Student: How can a nanobody grip a surface where charged glutamates sit beside greasy leucine and tryptophan side chains and a beta strand? That is the site on this Betaproteobacteria protein, from the low molecular weight protein tyrosine phosphatase family.

The target sequence is: MPTDLINVLFICGKNRWRSQTAEQMFAGHPDIACASASLSHDVDVAVTGELLEWAELIFVMEPEHKDKLSDRFKDHLRGKRVVCLGILDHYKYMDPALVKLLRIKVPPHLPGGGQVY

The starting nanobody is: QVQLQESGGGLVQPGGSLRLSCAASGSIFRIIGMGWYRQTPGNQRELVATISSKGTTNYADSLKGRFTISRENAENTVYLQMNSLKPEDTAIYYCKYMQIGDSRTLEIYWGQGTQVTVSS

This is the structural model for those sequences.
Amino acid sequence: MPTDLINVLFICGKNRWRSQTAEQMFAGHPDIACASASLSHDVDVAVTGELLEWAELIFVMEPEHKDKLSDRFKDHLRGKRVVCLGILDHYKYMDPALVKLLRIKVPPHLPGGGQVY
Amino acid sequence: QVQLQESGGGLVQPGGSLRLSCAASGSIFRIIGMGWYRQTPGNQRELVATISSKGTTNYADSLKGRFTISRENAENTVYLQMNSLKPEDTAIYYCKYMQIGDSRTLEIYWGQGTQVTVSS
């Protein structure tokens, strides 16, 4: 097991279905630790300052999620890599179509240069 | 599993002080942070204060200066020192604990809550 993991946070806007699916899919990656959260306050896991401080690589699903994150959490994003996946809110948790999209779009940004699990 | 044990709540007069504590035990792995939230009847749970694994603190704007969050490194225990208490601080206070578990994914735990009542 590597001594240094890359801390990865997946963020949705309104619910946590896309981000939680990604968390579940990539939990087994040998070089990362991962979490998921939502920008909504009415969810079980909302984005917080301490989650953003922990994260080194942040995935958002839509461009407005990146804007909203920056507006609400100003300096917490300093030095963080933020990647937008371009995945719209059309999917429930573990939807096979969502899994297929995440399997294509996420690995190129992870350690190990795009390996798929 | 992680268990959270909260203590320190109770009845206090306006202007008084209380110190809440919350100890995390069980399957402790890589902590992300701990914090305190509060809830009044009919309202959503609101942020009071958080402290990250690096010691970075954050407070709700209206509470800054009266409340202090701190963490005991060796004991997985978070404290909330509440000074100059007001009747509007009356609420159930919940401890929150976040870690990356053995599966290397996020785990969040909440305490059962401790009542704080500020009344003359």

Tutor: It must shelter the greasy groups from water while leaving polar ones with partners. Every structure and binding change here is computed, not measured. Numbering runs sequentially along each chain, without an antibody scheme.

Student: Substitutions are always in the nanobody. What happens with Ser52 to Phe in CDR2 and Ile108 to Val in CDR3?

Tutor: This mutant comes out far behind in the prediction, with no reliable binding arrangement. Ser52 hydrogen-bonds to the target's Glu53, which a phenyl ring cannot do, and Ile108 rests against the target's Val45. Either change could contribute.

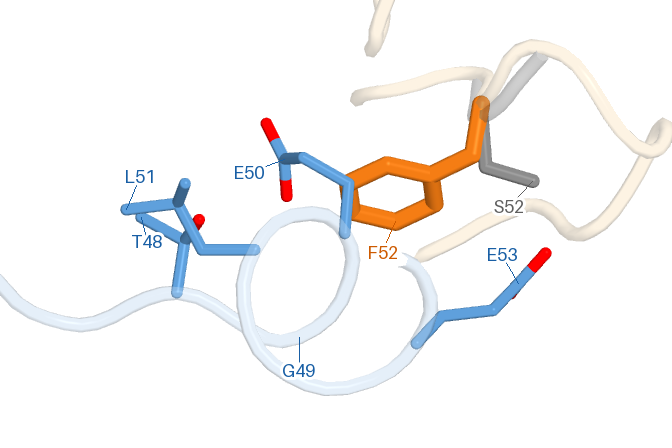
Ser52 to Phe laid onto the earlier pose near target Glu50 and Glu53, with the old side chain gray, the new orange and target residues blue. Here and below, any dashes link polar atoms that lie close in one sampled model; the text goes by what most predictions agree on, which may be fewer bonds.

Student: And Arg104 to Thr with Leu106 to Arg, both in CDR3?

Tutor: They are expected to hurt badly, leaving the placement uncertain. Both original residues make backbone hydrogen bonds with the target's Cys34. Leu106 also nestles against target Ala35 and Leu51, where a charge is plausibly unwelcome.

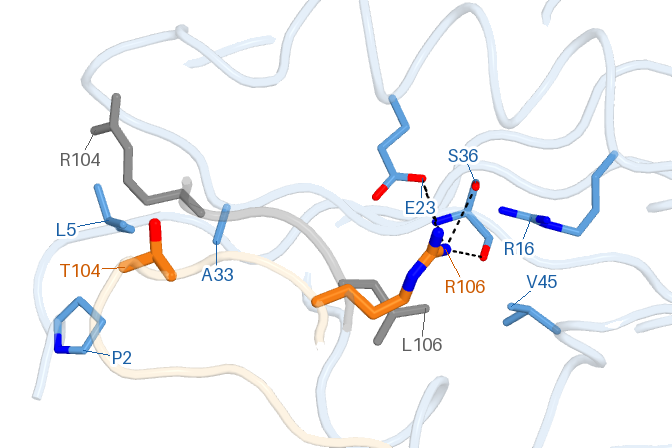
Arg104 to Thr and Leu106 to Arg, with target Leu5, Glu23 and Ala33.

Student: What about Ile100 to Leu and Leu106 to Asp, in the same loop?

Tutor: The prediction puts this far behind, without a dependable pose. Ile100 lies against target Ala33 and Trp54. Leucine preserves its greasiness, so I suspect the aspartate more, since burying a carboxylate is costly.

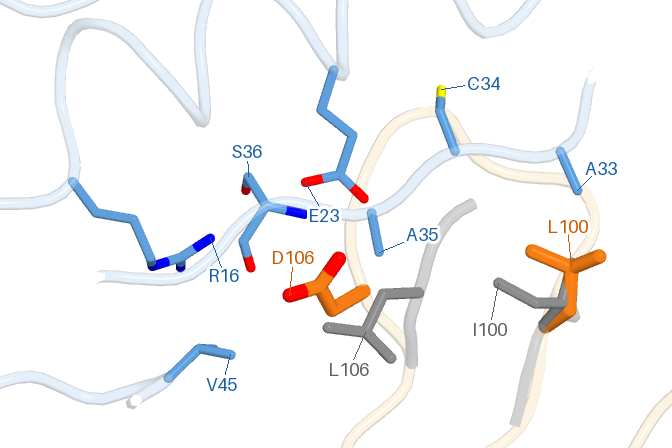
Leu106 to Asp and Ile100 to Leu laid onto the earlier pose, near target Ala33, Cys34 and Ala35.

Student: Arg30 to Thr in CDR1, with Ile108 to Val?

Tutor: That comes out ahead in the prediction, and both enter the baseline. Arg30 only grazes target Leu5 and Asn7, and threonine makes no lasting contact. Val108 touches target Val45 more lightly than isoleucine does. These contacts don't explain the gain, but valine's tolerance here points to Phe52 as the earlier problem.

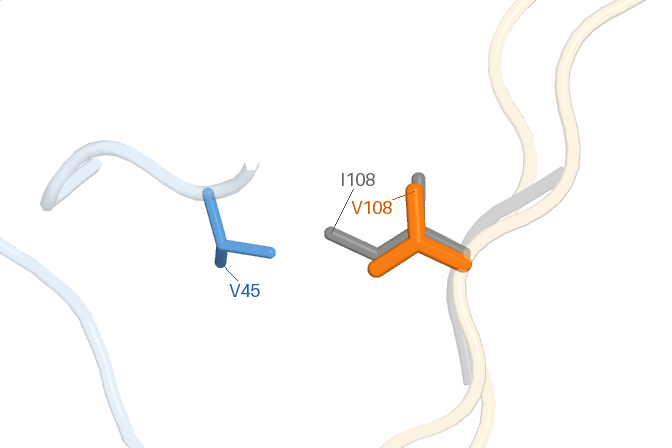
Ile108 to Val beside target Val45.

Student: Ser103 to Thr and Arg104 to Asn, in CDR3?

Tutor: These are expected to help, and the baseline takes both. Either residue at 103 just brushes target Ala27. Asn104 gives up arginine's contact with target Leu5 and its hydrogen bonds to the backbone of target His29 and Ile32, but keeps Ala33 and the Cys34 backbone bond. Arginine's long reach therefore seems dispensable, though the gain itself is unexplained.

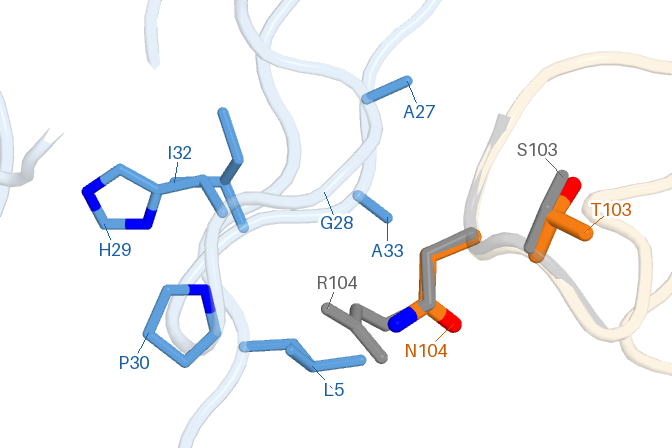
Arg104 to Asn and Ser103 to Thr, with target Leu5, Ala27 and Ala33.

Student: How do Met98 to Tyr and Ile100 to Val fare in CDR3?

Tutor: They fall far behind in the prediction, which finds no trustworthy fit. Met98 lies against target Glu50 and Leu51, and Ile100 against target Trp54. A rigid ring may crowd the space that flexible methionine fills, or valine may be too short.

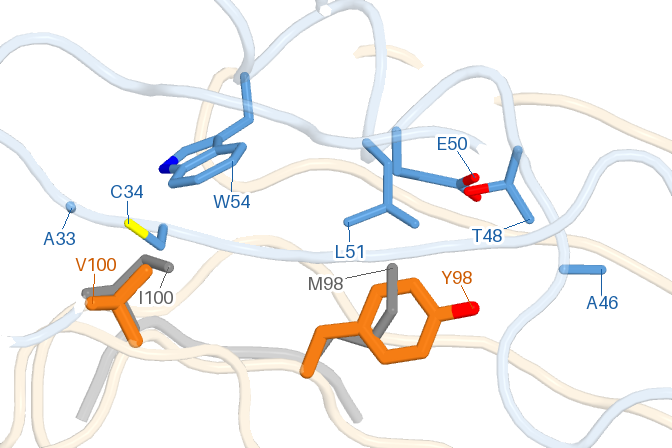
Met98 to Tyr and Ile100 to Val, with target Glu50, Leu51 and Trp54.

Student: In CDR2, what about Ser52 to Arg with Thr56 to Ile?

Tutor: A large loss is predicted, and the pose becomes unreliable. Both original hydroxyls hydrogen-bond to target Glu53, and Ser52 also touches target Glu50. Arginine complements their charge but may not fit, while isoleucine has no hydroxyl to offer.

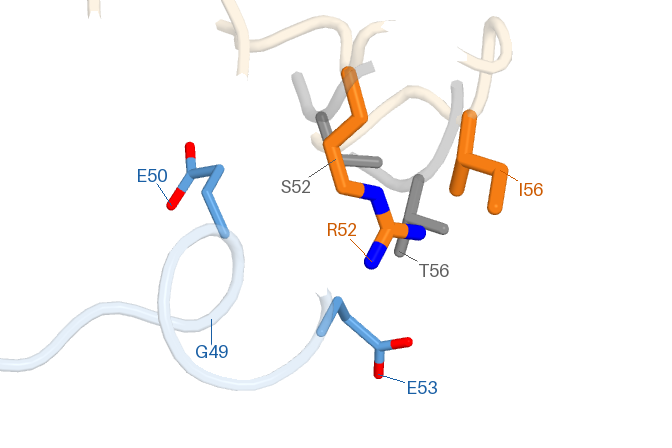
Ser52 to Arg and Thr56 to Ile, near target Glu50 and Glu53.

Student: Ile32 to His in CDR1, Lys54 to Ser in CDR2, and Ile100 to Val?

Tutor: Together they are expected to hurt greatly, and no convincing complex emerges. The nanobody's Ile32 sits against target Glu50, Leu51 and Trp54, Lys54 against target Glu53, and Ile100 against that same tryptophan. The mutant probably weakens greasy packing while also removing a positive charge beside an acid.

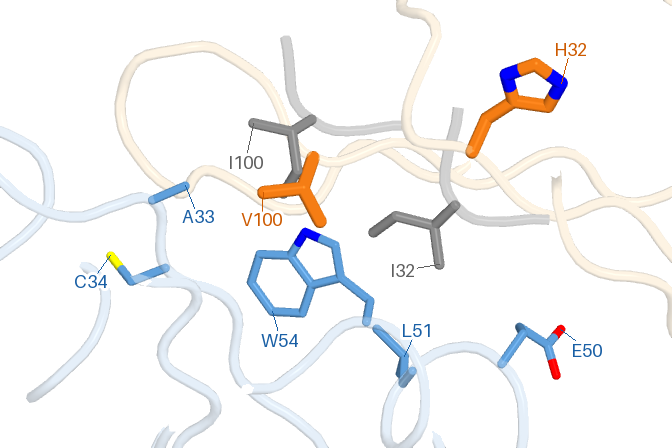
Ile32 to His and Ile100 to Val laid onto the earlier pose, near target Leu51 and Trp54.

Student: Thr105 to Ile in CDR3, with Leu106 to Asp?

Tutor: This lands far behind in the prediction, with its position unresolved. Thr105 touches target Ala27, while Leu106 covers target Ala35 and Leu51. Every charged replacement at 106 so far accompanies a large loss, suggesting a hydrophobic requirement, though none appears alone.

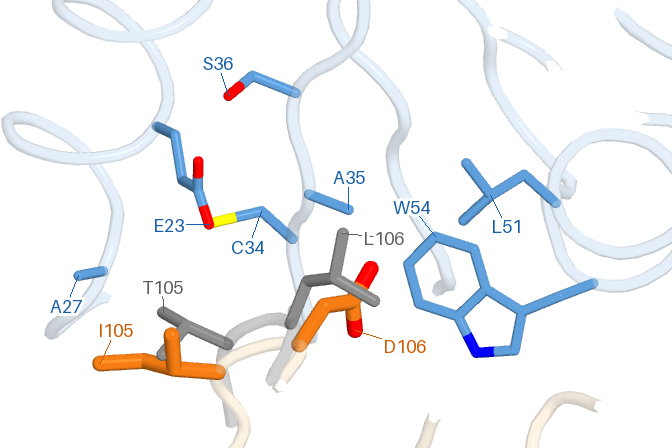
Leu106 to Asp and Thr105 to Ile laid onto the earlier pose, near target Ala27, Ala35 and Leu51.

Student: Asp102 to Arg and Thr103 to Ser, in CDR3?

Tutor: The prediction is essentially unchanged, so the baseline stays. Neither residue at 102 holds onto the target, which may be why reversing the charge matters little. Position 103 skims target Ala27 either way, hinting that Asn104 matters more to the earlier gain.

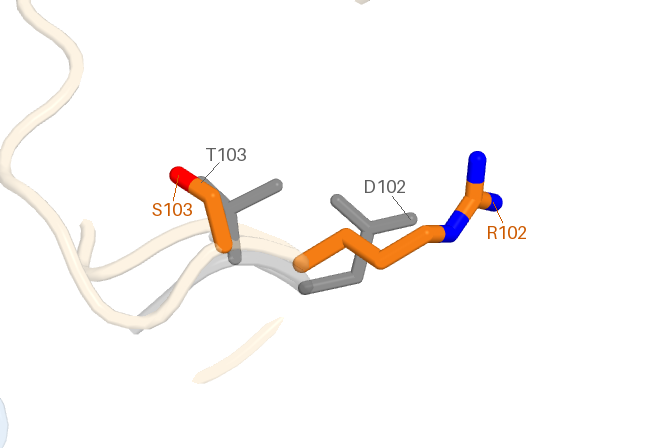
Thr103 to Ser and Asp102 to Arg, with no target residue close enough to draw.

Student: Ile32 to Phe with Ser52 to Asn?

Tutor: Expect these to hurt heavily, as the model cannot place the mutant with confidence. Phenylalanine is greasy but may be too bulky for isoleucine's niche against target Leu51 and Trp54. Asparagine can donate hydrogen bonds, yet may miss serine's geometry with target Glu53.

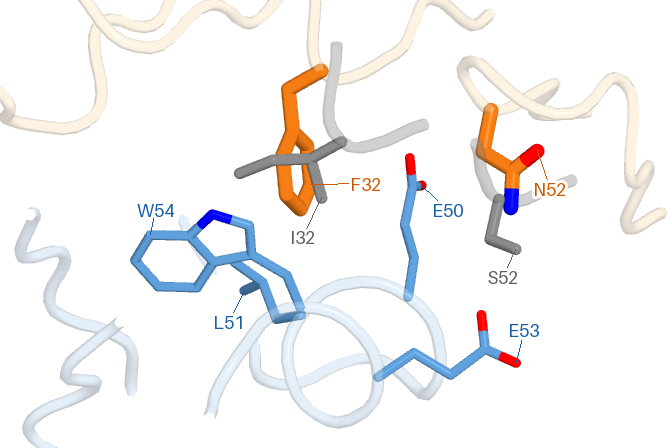
Ile32 to Phe and Ser52 to Asn, with target Leu51, Glu53 and Trp54.

Student: Ile31 to Leu in CDR1, Ser53 to Ala in CDR2, and Met98 to Leu?

Tutor: They come out about level in the prediction and aren't kept. Nanobody positions 31 and 53 make no persistent contact before or after. Leu98 loses target Glu50 but retains Leu51, while the nanobody's Ile100 picks up target Ala33. A similarly sized hydrophobic residue seems acceptable at 98.

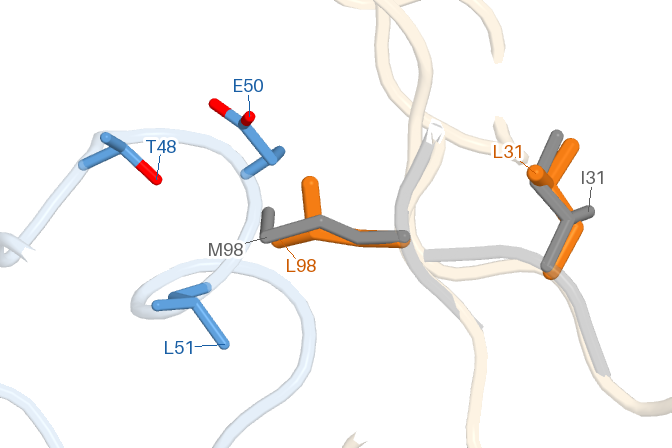
Met98 to Leu and Ile31 to Leu, with target Thr48, Glu50 and Leu51.

Student: Thr30 to Arg, Asn58 to Glu in CDR2, and Asp102 to Arg?

Tutor: This mutant moves ahead in the prediction and becomes the baseline. Glu58 hydrogen-bonds to target His76, where asparagine has no steady partner. Arg30 grazes target Leu5, Arg102 stays unengaged, and the nanobody's Ser52 loses its contact with target Glu50. The longer carboxylate reaching histidine is a plausible cause, but it isn't isolated.

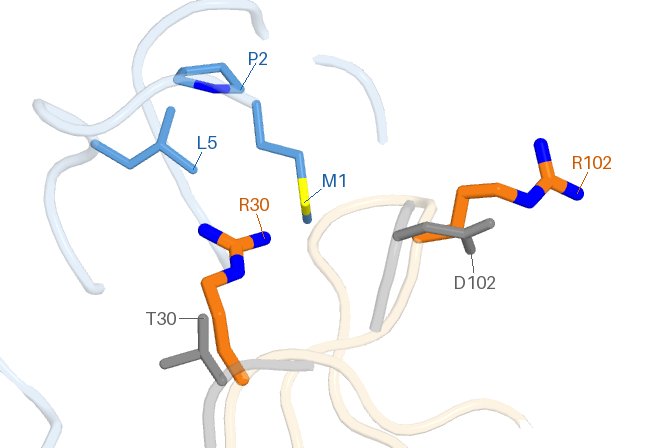
Thr30 to Arg and Asp102 to Arg, with target Met1, Pro2 and Leu5.

Student: Glu58 to Asn with Asn104 to Gly?

Tutor: They are expected to hurt substantially. The bond to target His76 disappears. Gly104 keeps the backbone bond to target Cys34 but no longer packs against Ala33, and its flexibility may loosen the loop.

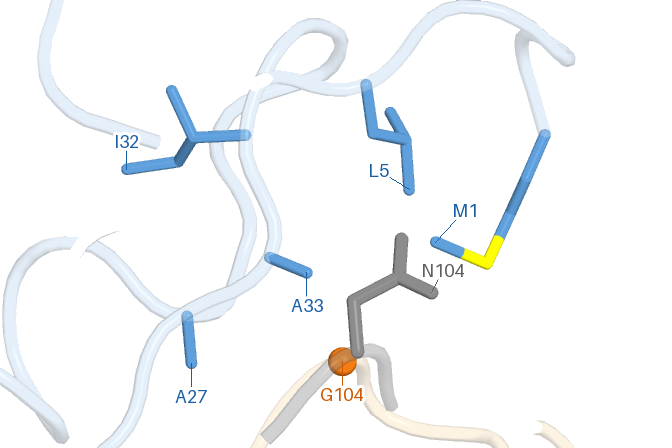
Asn104 to Gly, with target Ala27, Ile32 and Ala33.

Student: And Glu58 to Asn, Asn104 to Gly and Thr105 to Ser together?

Tutor: These also finish far behind in the prediction. Asn58 merely brushes target Glu50 and His76, and Gly104 again loses target Ala33. Ser105, lacking threonine's methyl, keeps target Glu23 but drops Ala27. A new contact between the nanobody's Leu106 and target Val45 apparently cannot compensate.

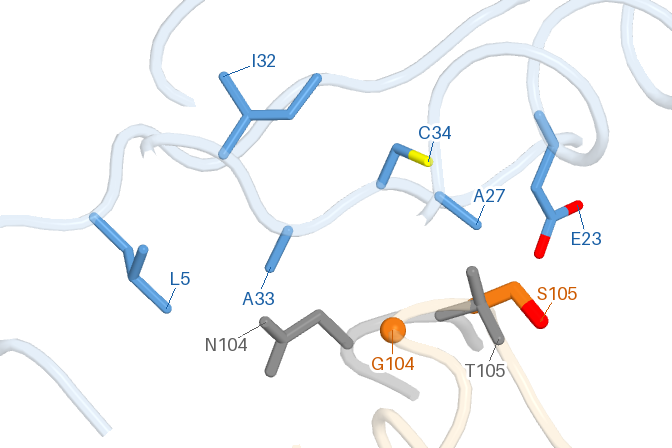
Asn104 to Gly and Thr105 to Ser, with target Glu23, Ala27 and Ala33.

Student: Ile32 to Arg, Thr50 to Leu in CDR2, and Met98 to Thr?

Tutor: The prediction drops steeply and yields no credible arrangement. All three original residues touch target Glu50, and Ile32 and Met98 also cover target Leu51. Charge at 32, bulk at 50 or a short polar residue at 98 could each disturb that cluster.

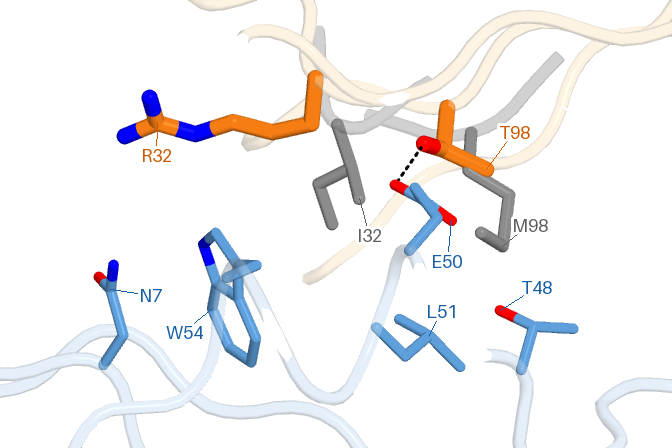
Ile32 to Arg and Met98 to Thr, with target Glu50, Leu51 and Trp54.

Student: Which design is best overall?

Tutor: The one carrying Asn58 to Glu, Asp102 to Arg, Ser103 to Thr, Arg104 to Asn and Ile108 to Val, with Arg30 restored. It comes out far ahead of the start in the prediction, with a confidently modelled interface.

Its sequence is: QVQLQESGGGLVQPGGSLRLSCAASGSIFRIIGMGWYRQTPGNQRELVATISSKGTTEYADSLKGRFTISRENAENTVYLQMNSLKPEDTAIYYCKYMQIGRTNTLEVYWGQGTQVTVSS

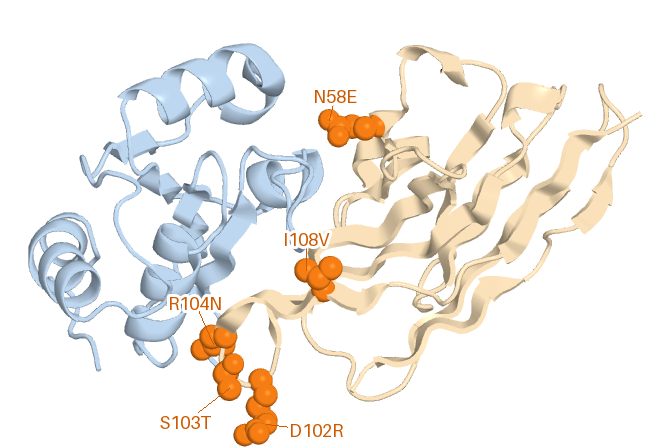
The final complex, with the target pale blue, the nanobody pale orange and side chains that differ from the start as orange spheres.

Student: So what does this target want from a binder?

Tutor: Since the substitutions come in groups, individual preferences are inferences. The predictions favor medium-sized hydrophobic side chains at nanobody positions 32, 98, 100 and 106, covering target Ala33, Ala35, Leu51 and Trp54. They favor the small hydroxyls of Ser52 and Thr56 bonding to target Glu53, with Lys54 alongside, and Glu58 reaching target His76. In CDR3, backbone bonds from 104 and 106 to target Cys34 persist, with asparagine at 104 and Thr105 resting on target Glu23 and Ala27. Nanobody positions 31, 53, 102 and 103 look permissive. The predictions argue against charge at 32 or 106, rings at 32 or 98, larger residues at 52, and glycine at 104 combined with losing Glu58.